# Tuning a minibinder against an archaeal cyclic pyranopterin monophosphate synthase

The target was a probable cyclic pyranopterin monophosphate synthase from Archaea, and the binder was an 89-residue helical miniprotein.

Target sequence: MVDISGKGVSLREAVAEGFIRLRPSTVELIRDGKVEKGDVITVAKTAGILAAKRTPDLLPLCHPIPLEKVDVDVSLETNGIRVTSRVMAHYKTGVEMEALTAASVALLTVWDMVKKYEKNDQGQYPETSIENIRVVSKIKI

Starting binder: GGKTISPEELADLIRKKKQPSALDLVLLDMIEKMPPEVVQKAANAYVNGGASDAAYDALTDVLNAMSDEDLETVIKIGAQPDKYRKELQ

Folding the sequences together gives this model.
């Protein structure tokens, strides 16, 4: 573990995003609240928030950071769902891994909830992919 | 100051809707299944956020204040097979 005792605490913010490509009909089921497994937006948002808090359990080289705010935005587009995460904390290191984890788990949660509508007759996912998980911004003040 | 609503009043309002949203149904289950202090905060957030996307944004603050166990309970409430599709028709 790197010694950070000499570093000052600063406000850290990170924004990450990613996209899950879905059939337009699946997106309309989500929009209309007709997904069999439940409310996709609530579950994806909540799972993303929980995942951000549990990042050091998933990524063992990450330090535990007391997070102050985790926002997980779930935006419906014609051919998929865009997730944007924002994480804030006062700490000695950045929070980009927490933002990436939140976005990633929210996207996996969407997949798991809608996979019934995405499978073909052979049980494969010919049209479904998670794409472009990335850090959008990282701020230290 | 800021709007409040008792959980019982919120449940009554939701039950009177002809077409409750998926979030409305999650809130009904939270009222029945979660600790009273969590439920009161969720009800207040809902009434101050209004409908649709604003209600999901208002719920974010409540979720951020929850324990891991309560977050797991919200996930379980929100992920109920067939219940929300049938009730939203």
């Amino acid at each position: 573990m790197v010694d950070i005792s000499g570093k000052g605490v600063s406000l850290r913010e990170a924004v990450a995003e990613g996209f899950i490509r879905l059939r337009p009909s699946t997106v309309e089921l989500i929009r209309d609240g007709k997904v069999e497994k439940g409310d996709v937006i609530t579950v994806a948002k909540t799972a993303g928030i929980l995942a951000a808090k549990r990042t050091p359990d998933l990524l063992p080289l990450c330090h535990p950071i007391p997070l102050e705010k985790v926002d997980v935005d779930v935006s419906l587009e014609t051919n998929g769902i865009r997730v944007t995460s924002r994480v804030m904390a006062h700490y000695k290191t950045g929070v980009e891994m927490e933002a990436l984890t939140a976005a990633s788990v929210a996207l996996l949660t969407v997949w798991d909830m809608v996979k019934k509508y995405e499978k073909n007759d052979q049980g494969q996912y010919p049209e479904t992919s998670i794409e472009n998980i990335r850090v959008v911004s990282k701020i230290k003040i | 100051g800021g709007k409040t609503i008792s959980p019982e009043e919120l449940a009554d309002l939701i039950r009177k809707k002809k077409q409750p949203s998926a979030l409305d149904l999650v809130l009904l289950d939270m009222i029945e299944k979660m600790p009273p202090e969590v439920v009161q905060k969720a009800a207040n957030a809902y009434v101050n956020g209004g409908a649709s996307d604003a209600a999901y944004d208002a719920l974010t603050d409540v979720l951020n204040a929850m324990s891991d166990e309560d977050l797991e309970t919200v996930i379980k409430i929100g992920a109920q097979p067939d219940k929300y599709r049938k009730e939203l028709q």

The target's site centered on a helix bearing T42, T46, I49 and L50, with the basic residues K45, K53 and R54. A loop (K37 to D39) and a strand (E68 to D73) flanked it. The binder faced this surface mainly with helices 4 and 5.

Every structure and outcome below came from computation, and none from experiment. Each mutant was compared with the parent sequence, meaning the best design up to that point.

## 1. L71F

L71F left the modelled interface about as good as before. In helix 5, the binder's L71 had packed on target T46 and L50, and phenylalanine also reached I49 and K53. The ring apparently fitted this largely nonpolar patch, but touching more residues brought no advantage, so leucine stayed.

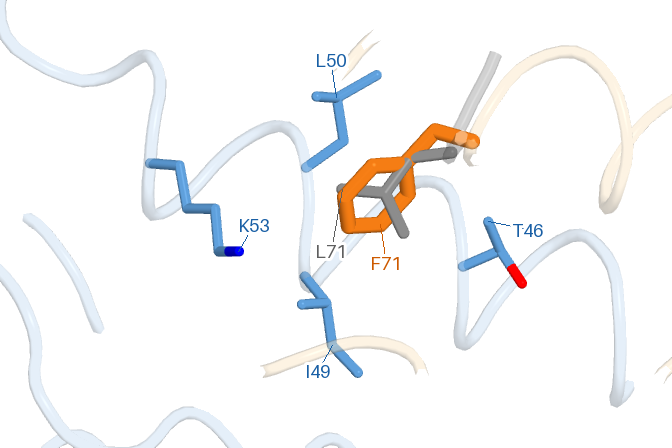
L71F with target T46, I49, L50 and K53; in the close-ups, the old side chain is gray, the new one orange and the target blue. Dashes in these pictures mark polar contacts in a single prediction; some don't hold up in repeat predictions, and the text doesn't count them.

## 2. V26P and T60Q

The pair V26P and T60Q was disfavored by the calculation. Glutamine in helix 4 traded the binder's T60 hydrogen bond with target K45 for one with the V72 backbone, and binder Y56 lost its hold on target D39 and T42. Proline, which lacks a backbone NH, may have disturbed helix 2, where V26 had only grazed the target. Either change could have been responsible.

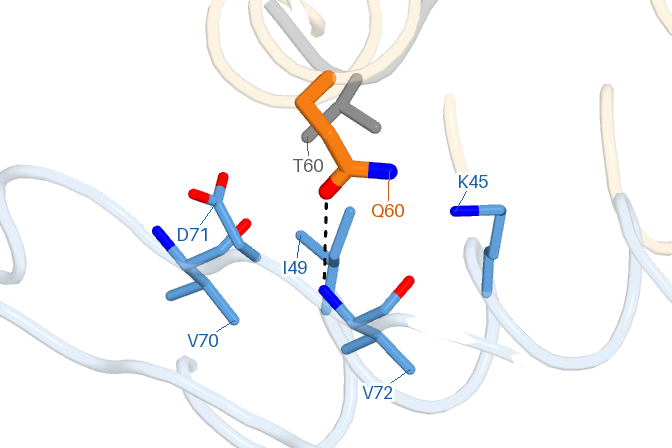
T60Q beside target K45, I49, V70, D71 and V72.

## 3. A79D

With A79D, the modelled interface deteriorated. The binder's alanine in helix 5 had brushed target K37, G38 and V43, and aspartate made no firm contact either. The contacts gave no clear explanation, although a charge beside the nonpolar V43 may have been costly.

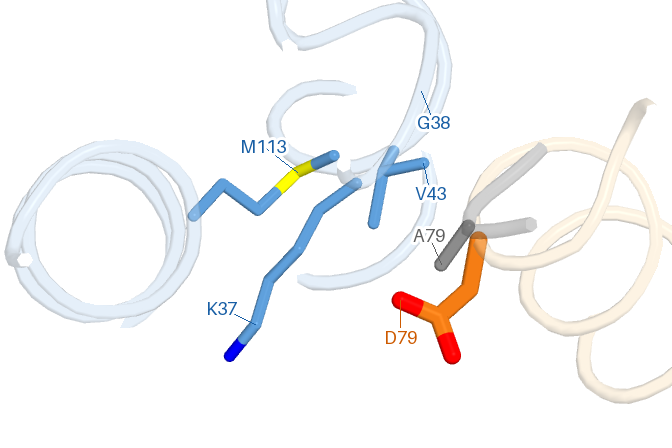
A79D near target K37, G38, V43 and M113.

## 4. D82P

D82P made no appreciable difference to the prediction. The binder's D82, in helix 6, had lain near the like-charged target E36, whereas proline had no lasting target contact. Any repulsion there was probably weak, and the change was dropped.

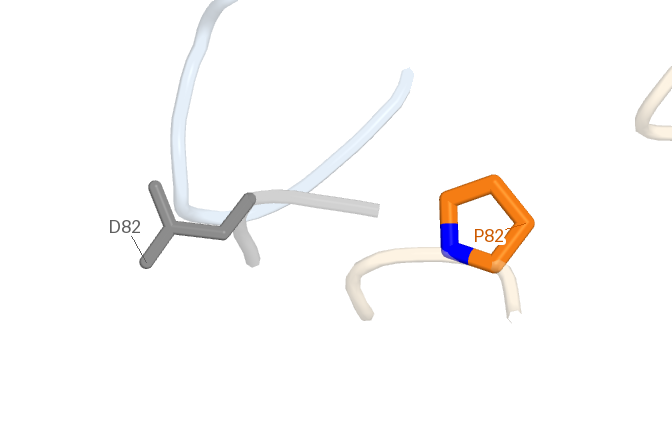
D82P, with the old binder laid onto the new pose and no target residue near enough to draw.

## 5. A22R

The calculation was indifferent to A22R. Like the alanine before it in helix 2, the binder's arginine packed on target D39, but it formed no salt bridge. Opposite charges can be neighbors without pairing productively.

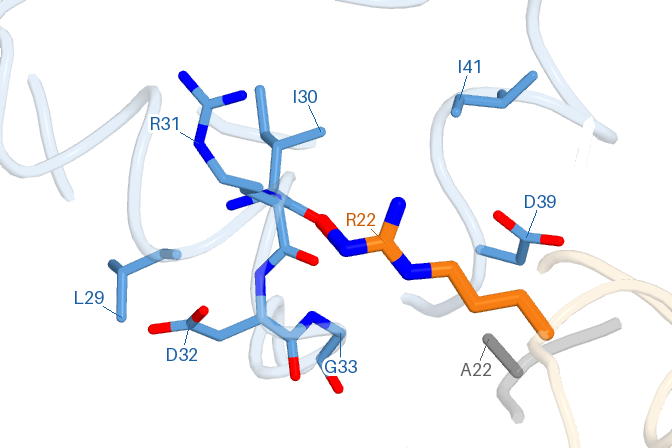
A22R with target L29 to G33, D39 and I41.

## 6. A22R and L88S

Combining A22R with L88S was computed to be neutral. The binder's R22 touched target G33 and D39, while serine in helix 6 gave up leucine's packing on G33. Since A22R alone had been neutral, the L88 contact seemed dispensable. Neither change was kept.

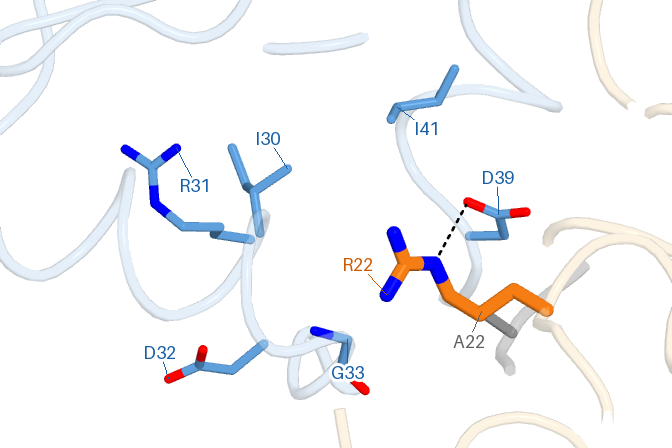
A22R with target I30 to G33, D39 and I41.

## 7. G78D

G78D was predicted to bind far worse. The binder's G78, in helix 5, had made a backbone-to-backbone hydrogen bond with target D39, and the mutant could not be placed reliably at all. Glycine lets two backbones approach closely, so aspartate probably added both crowding and repulsion from D39.

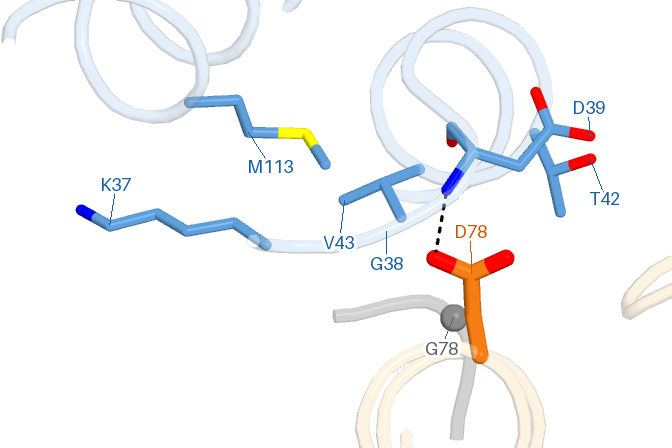
G78D among target K37, G38, D39, T42, V43 and M113.

## 8. D61T

D61T was computed to be unfavorable. The binder's D61, in helix 4, had formed a salt bridge with target K69, which threonine did not replace. Binder Y56 also lost its contacts with target D39 and T42, so the cost may have extended beyond the missing charge pair.

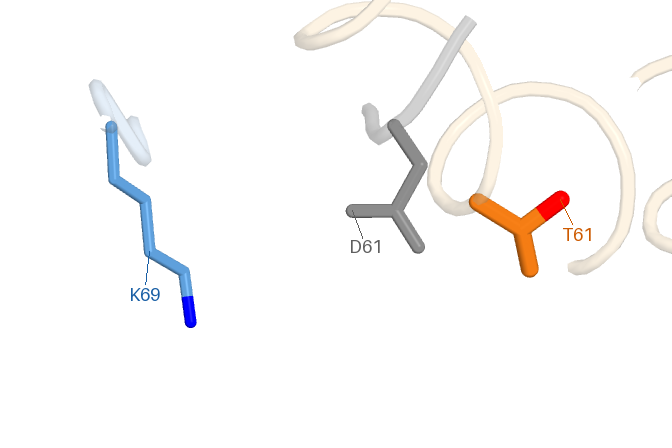
D61T opposite target K69.

## 9. N64L and Y84S

The calculation strongly disfavored N64L with Y84S, yielding no dependable complex. The binder's N64, in helix 4, had hydrogen-bonded to the backbone of target V70, something a leucine side chain cannot do. Serine removed the helix 6 ring that had rested on target G38. The two effects could not be separated.

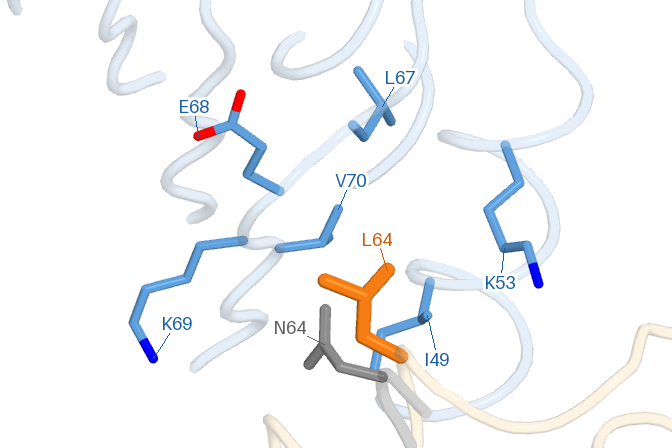
N64L with target I49, K53 and L67 to V70.

## 10. L63Y and Q80D

With L63Y and Q80D, the modelled interface improved, and this mutant became the parent sequence. In helix 4, the binder's L63 had packed on target I49, and tyrosine covered T46 as well. The binder's loop residue 80 lost its backbone hydrogen bond to target K37, and the D61 salt bridge to target K69 also disappeared. Broader packing or an acidic group near K37 might have helped, but neither change could be credited separately.

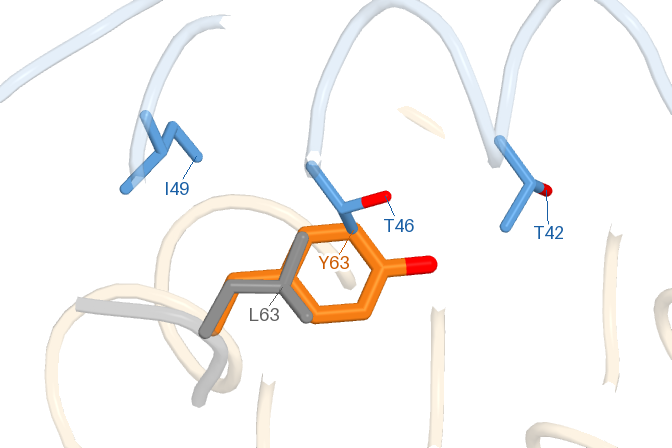
L63Y against target T42, T46 and I49.

## 11. M66N

M66N made the modelled interface deteriorate sharply. Both residues, in the binder's loop between helices 4 and 5, only skimmed target K53, though binder Y63 lost its packing on target T46. This hardly explained so large an effect; methionine may have supported the binder's own fold.

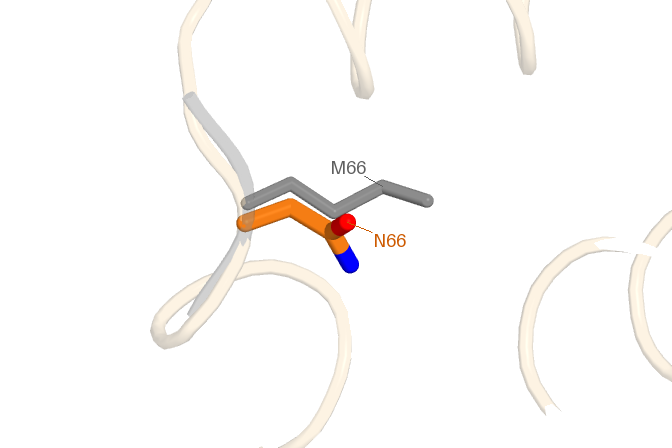
M66N, with no target residue near enough to draw.

## 12. L71Y and I75M

Together, L71Y and I75M were computed to be highly unfavorable. The binder's Y71 retained packing on target T46, I49 and L50 and hydrogen-bonded to K53, while M75 added V43 to isoleucine's contact with T46. However, the binder shifted, and its D68 and E72 lost their salt bridges to target K53 and R54. The new contacts apparently could not make up for this displacement of helix 5.

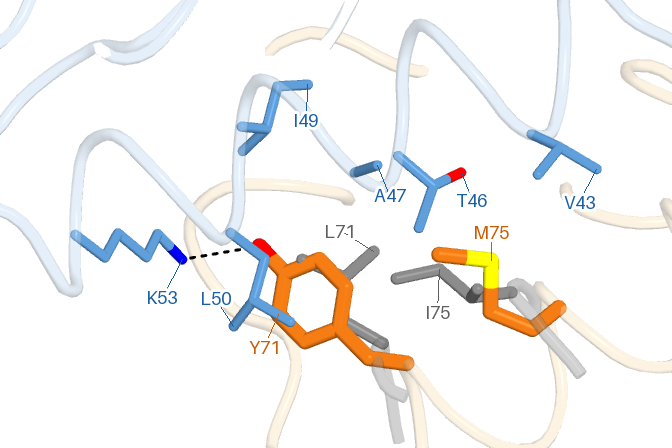
L71Y and I75M with target V43, T46, A47, I49, L50 and K53.

## 13. V74T

V74T was favored by the calculation and joined the parent sequence. Threonine is close to valine in shape, and it kept the binder's helix 5 packed on target T46. Nearby, binder Y63 gained a hydrogen bond to T46 and binder L59 packed on target K45. A small side chain with a hydroxyl may have suited the partly polar T46 better.

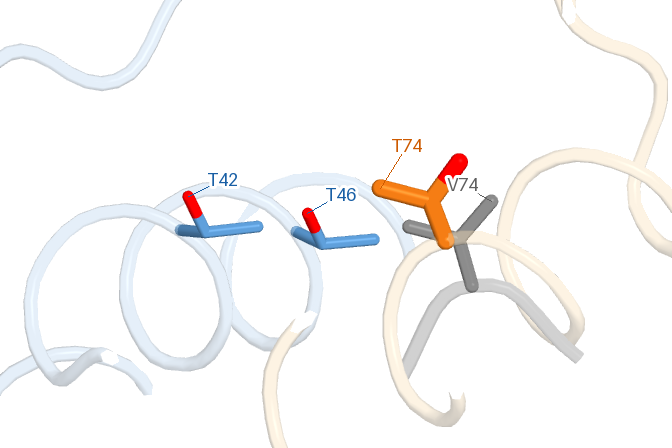
V74T beside target T42 and T46.

## 14. Y63F and L71D

The mutant carrying Y63F and L71D was predicted to bind much worse, with no trustworthy placement on the target. Phenylalanine removed the binder hydroxyl that had bonded to target T46. Aspartate put a charge where leucine had covered target T46, I49 and L50. Burying that charge seemed the likelier problem, but neither change was tested alone.

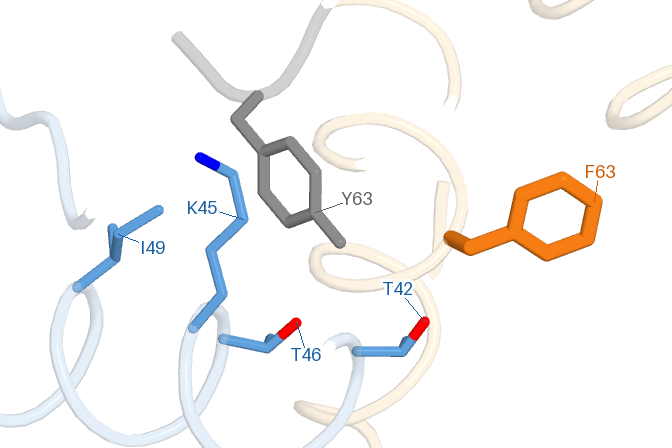
Y63F with target T42, K45, T46 and I49, with the mutant laid onto the earlier design's pose.

## 15. L59E

L59E neither helped nor hurt in the calculation. In the binder's helix 4, glutamate replaced leucine's packing on target K45 with a salt bridge, while binder Y63 lost its hydrogen bond to target T46. The gain and losses may have canceled, and leucine was retained.

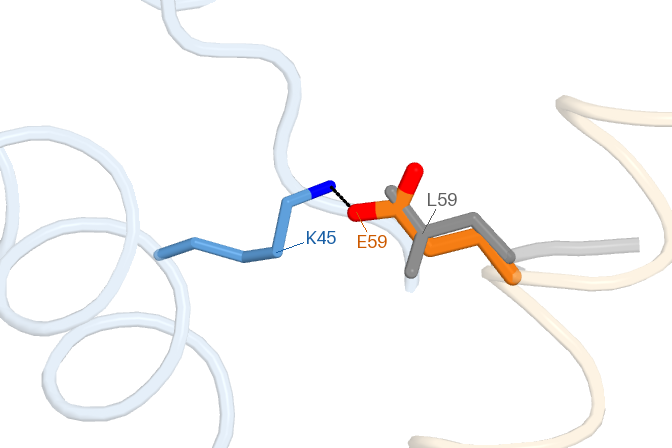
L59E facing target K45.

## 16. Y63R

Y63R was heavily disfavored by the calculation. The binder's tyrosine had packed on target K45, T46 and I49 and hydrogen-bonded to T46. Arginine kept only the I49 packing and brought a positive charge close to K45. Repulsion and poorer coverage probably both contributed.

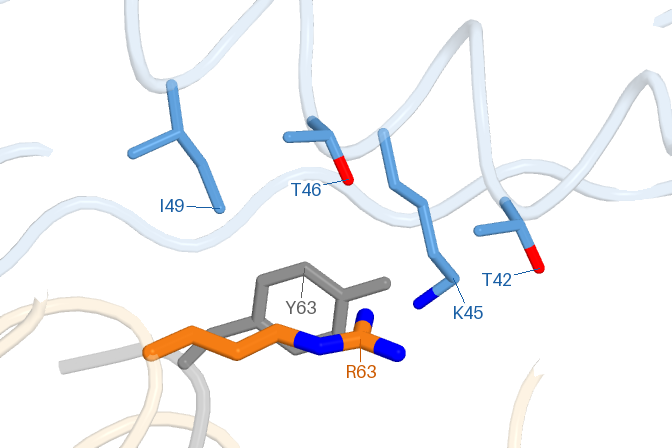
Y63R with target T42, K45, T46 and I49.

## 17. L71Y

L71Y alone was predicted to bind far worse. Tyrosine preserved leucine's packing and again hydrogen-bonded to target K53, and again the binder's D68 lost its salt bridge to that lysine. Phenylalanine had been tolerated in the starting binder, which pointed to the hydroxyl: it may have competed with D68 for K53. The tyrosine could therefore have accounted for the decline in mutant 12 without I75M.

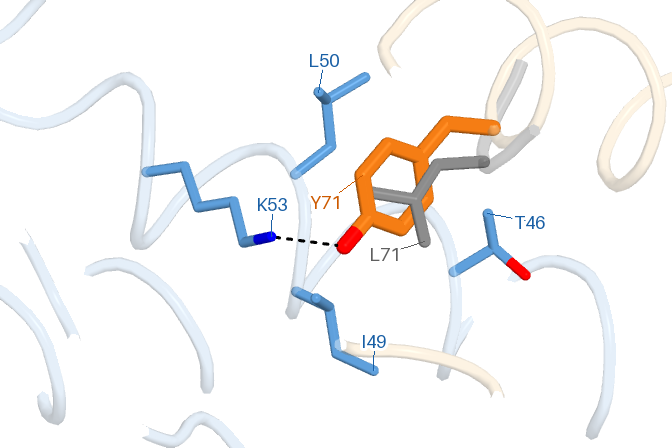
L71Y against target T46, I49, L50 and K53.

## 18. T74Y

After T74Y, the modelled interface deteriorated greatly, and no credible arrangement of the complex emerged. Valine and threonine at this binder position had both fitted against target T46. The much larger ring probably had no room between the helices.

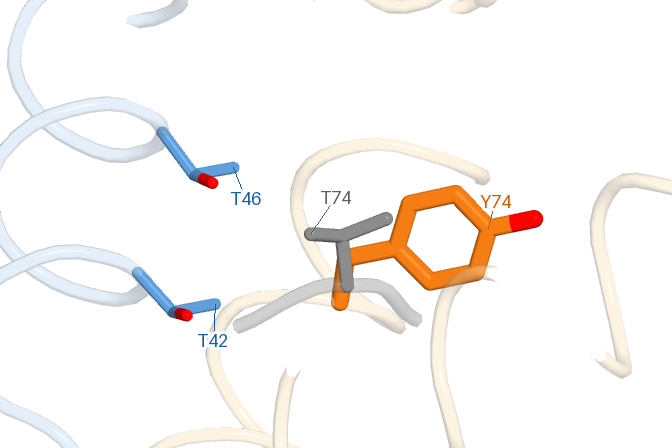
T74Y beside target T42 and T46.

## 19. Y63L

Y63L was computed to be favorable and was carried forward. The restored leucine packed on target T46 and I49, giving up tyrosine's K45 contact and T46 hydrogen bond. Elsewhere, binder Y56 gained a hydrogen bond to target D39, and binder A22 and V26 settled on target G38 and T42. The smaller side chain may have let the binder seat better. This hinted that Q80D had driven the gain in mutant 10, although V74T had since altered the surroundings.

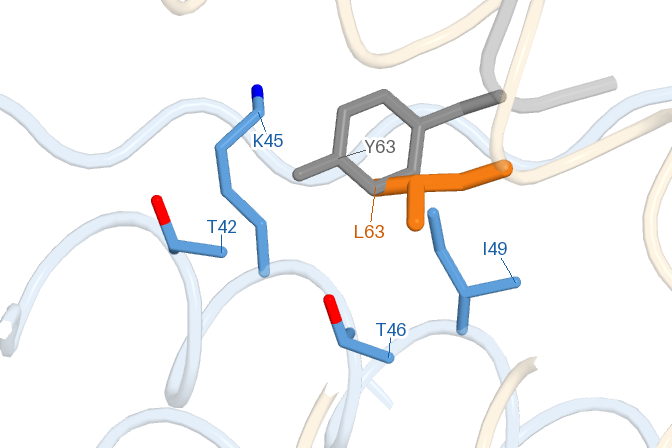
Y63L with target T42, K45, T46 and I49.

## The best design

Mutant 19 was the best overall. It differed from the starting binder only by V74T and Q80D, yet was predicted to bind far better, with a confidently modelled interface.

Final binder: GGKTISPEELADLIRKKKQPSALDLVLLDMIEKMPPEVVQKAANAYVNGGASDAAYDALTDVLNAMSDEDLETTIKIGADPDKYRKELQ

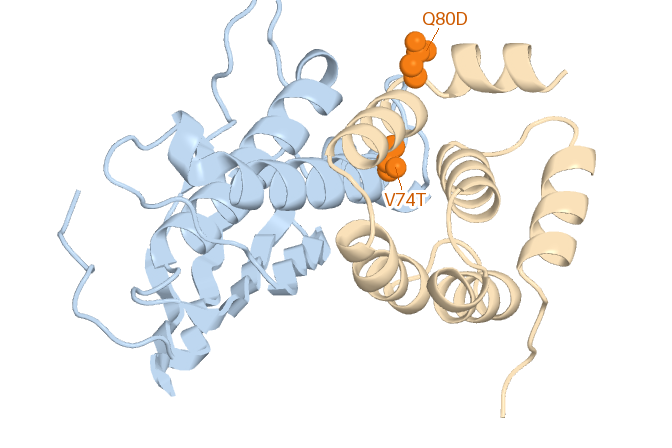
The final complex, with the target pale blue, the binder pale orange and the side chains that differ from the start as orange spheres.

## What this target wants

The predictions favored compact, mostly nonpolar side chains over target T46, A47, I49 and L50, supplied by binder L63, L71 and I75. Position 71 tolerated phenylalanine, and position 74 did best with threonine. Glycine at binder position 78 allowed backbone contact with target D39.

Polar contacts surrounded this core in the best model. Binder D68 and E72 paired with target K53 and R54, Y56 hydrogen-bonded to target D39, T60 to target K45 and D71, and N64 to the target V70 backbone. Their individual contributions were not isolated, nor was that of binder D80. Keeping binder D61 and M66 was also favored, despite their lack of firm contacts in the final complex.

The predictions argued against arginine at binder position 63, tyrosine at 71 or 74, and aspartate at 78 or 79. More generally, they favored preserving the close fit and the salt bridges of helix 5 over adding contacts with larger side chains.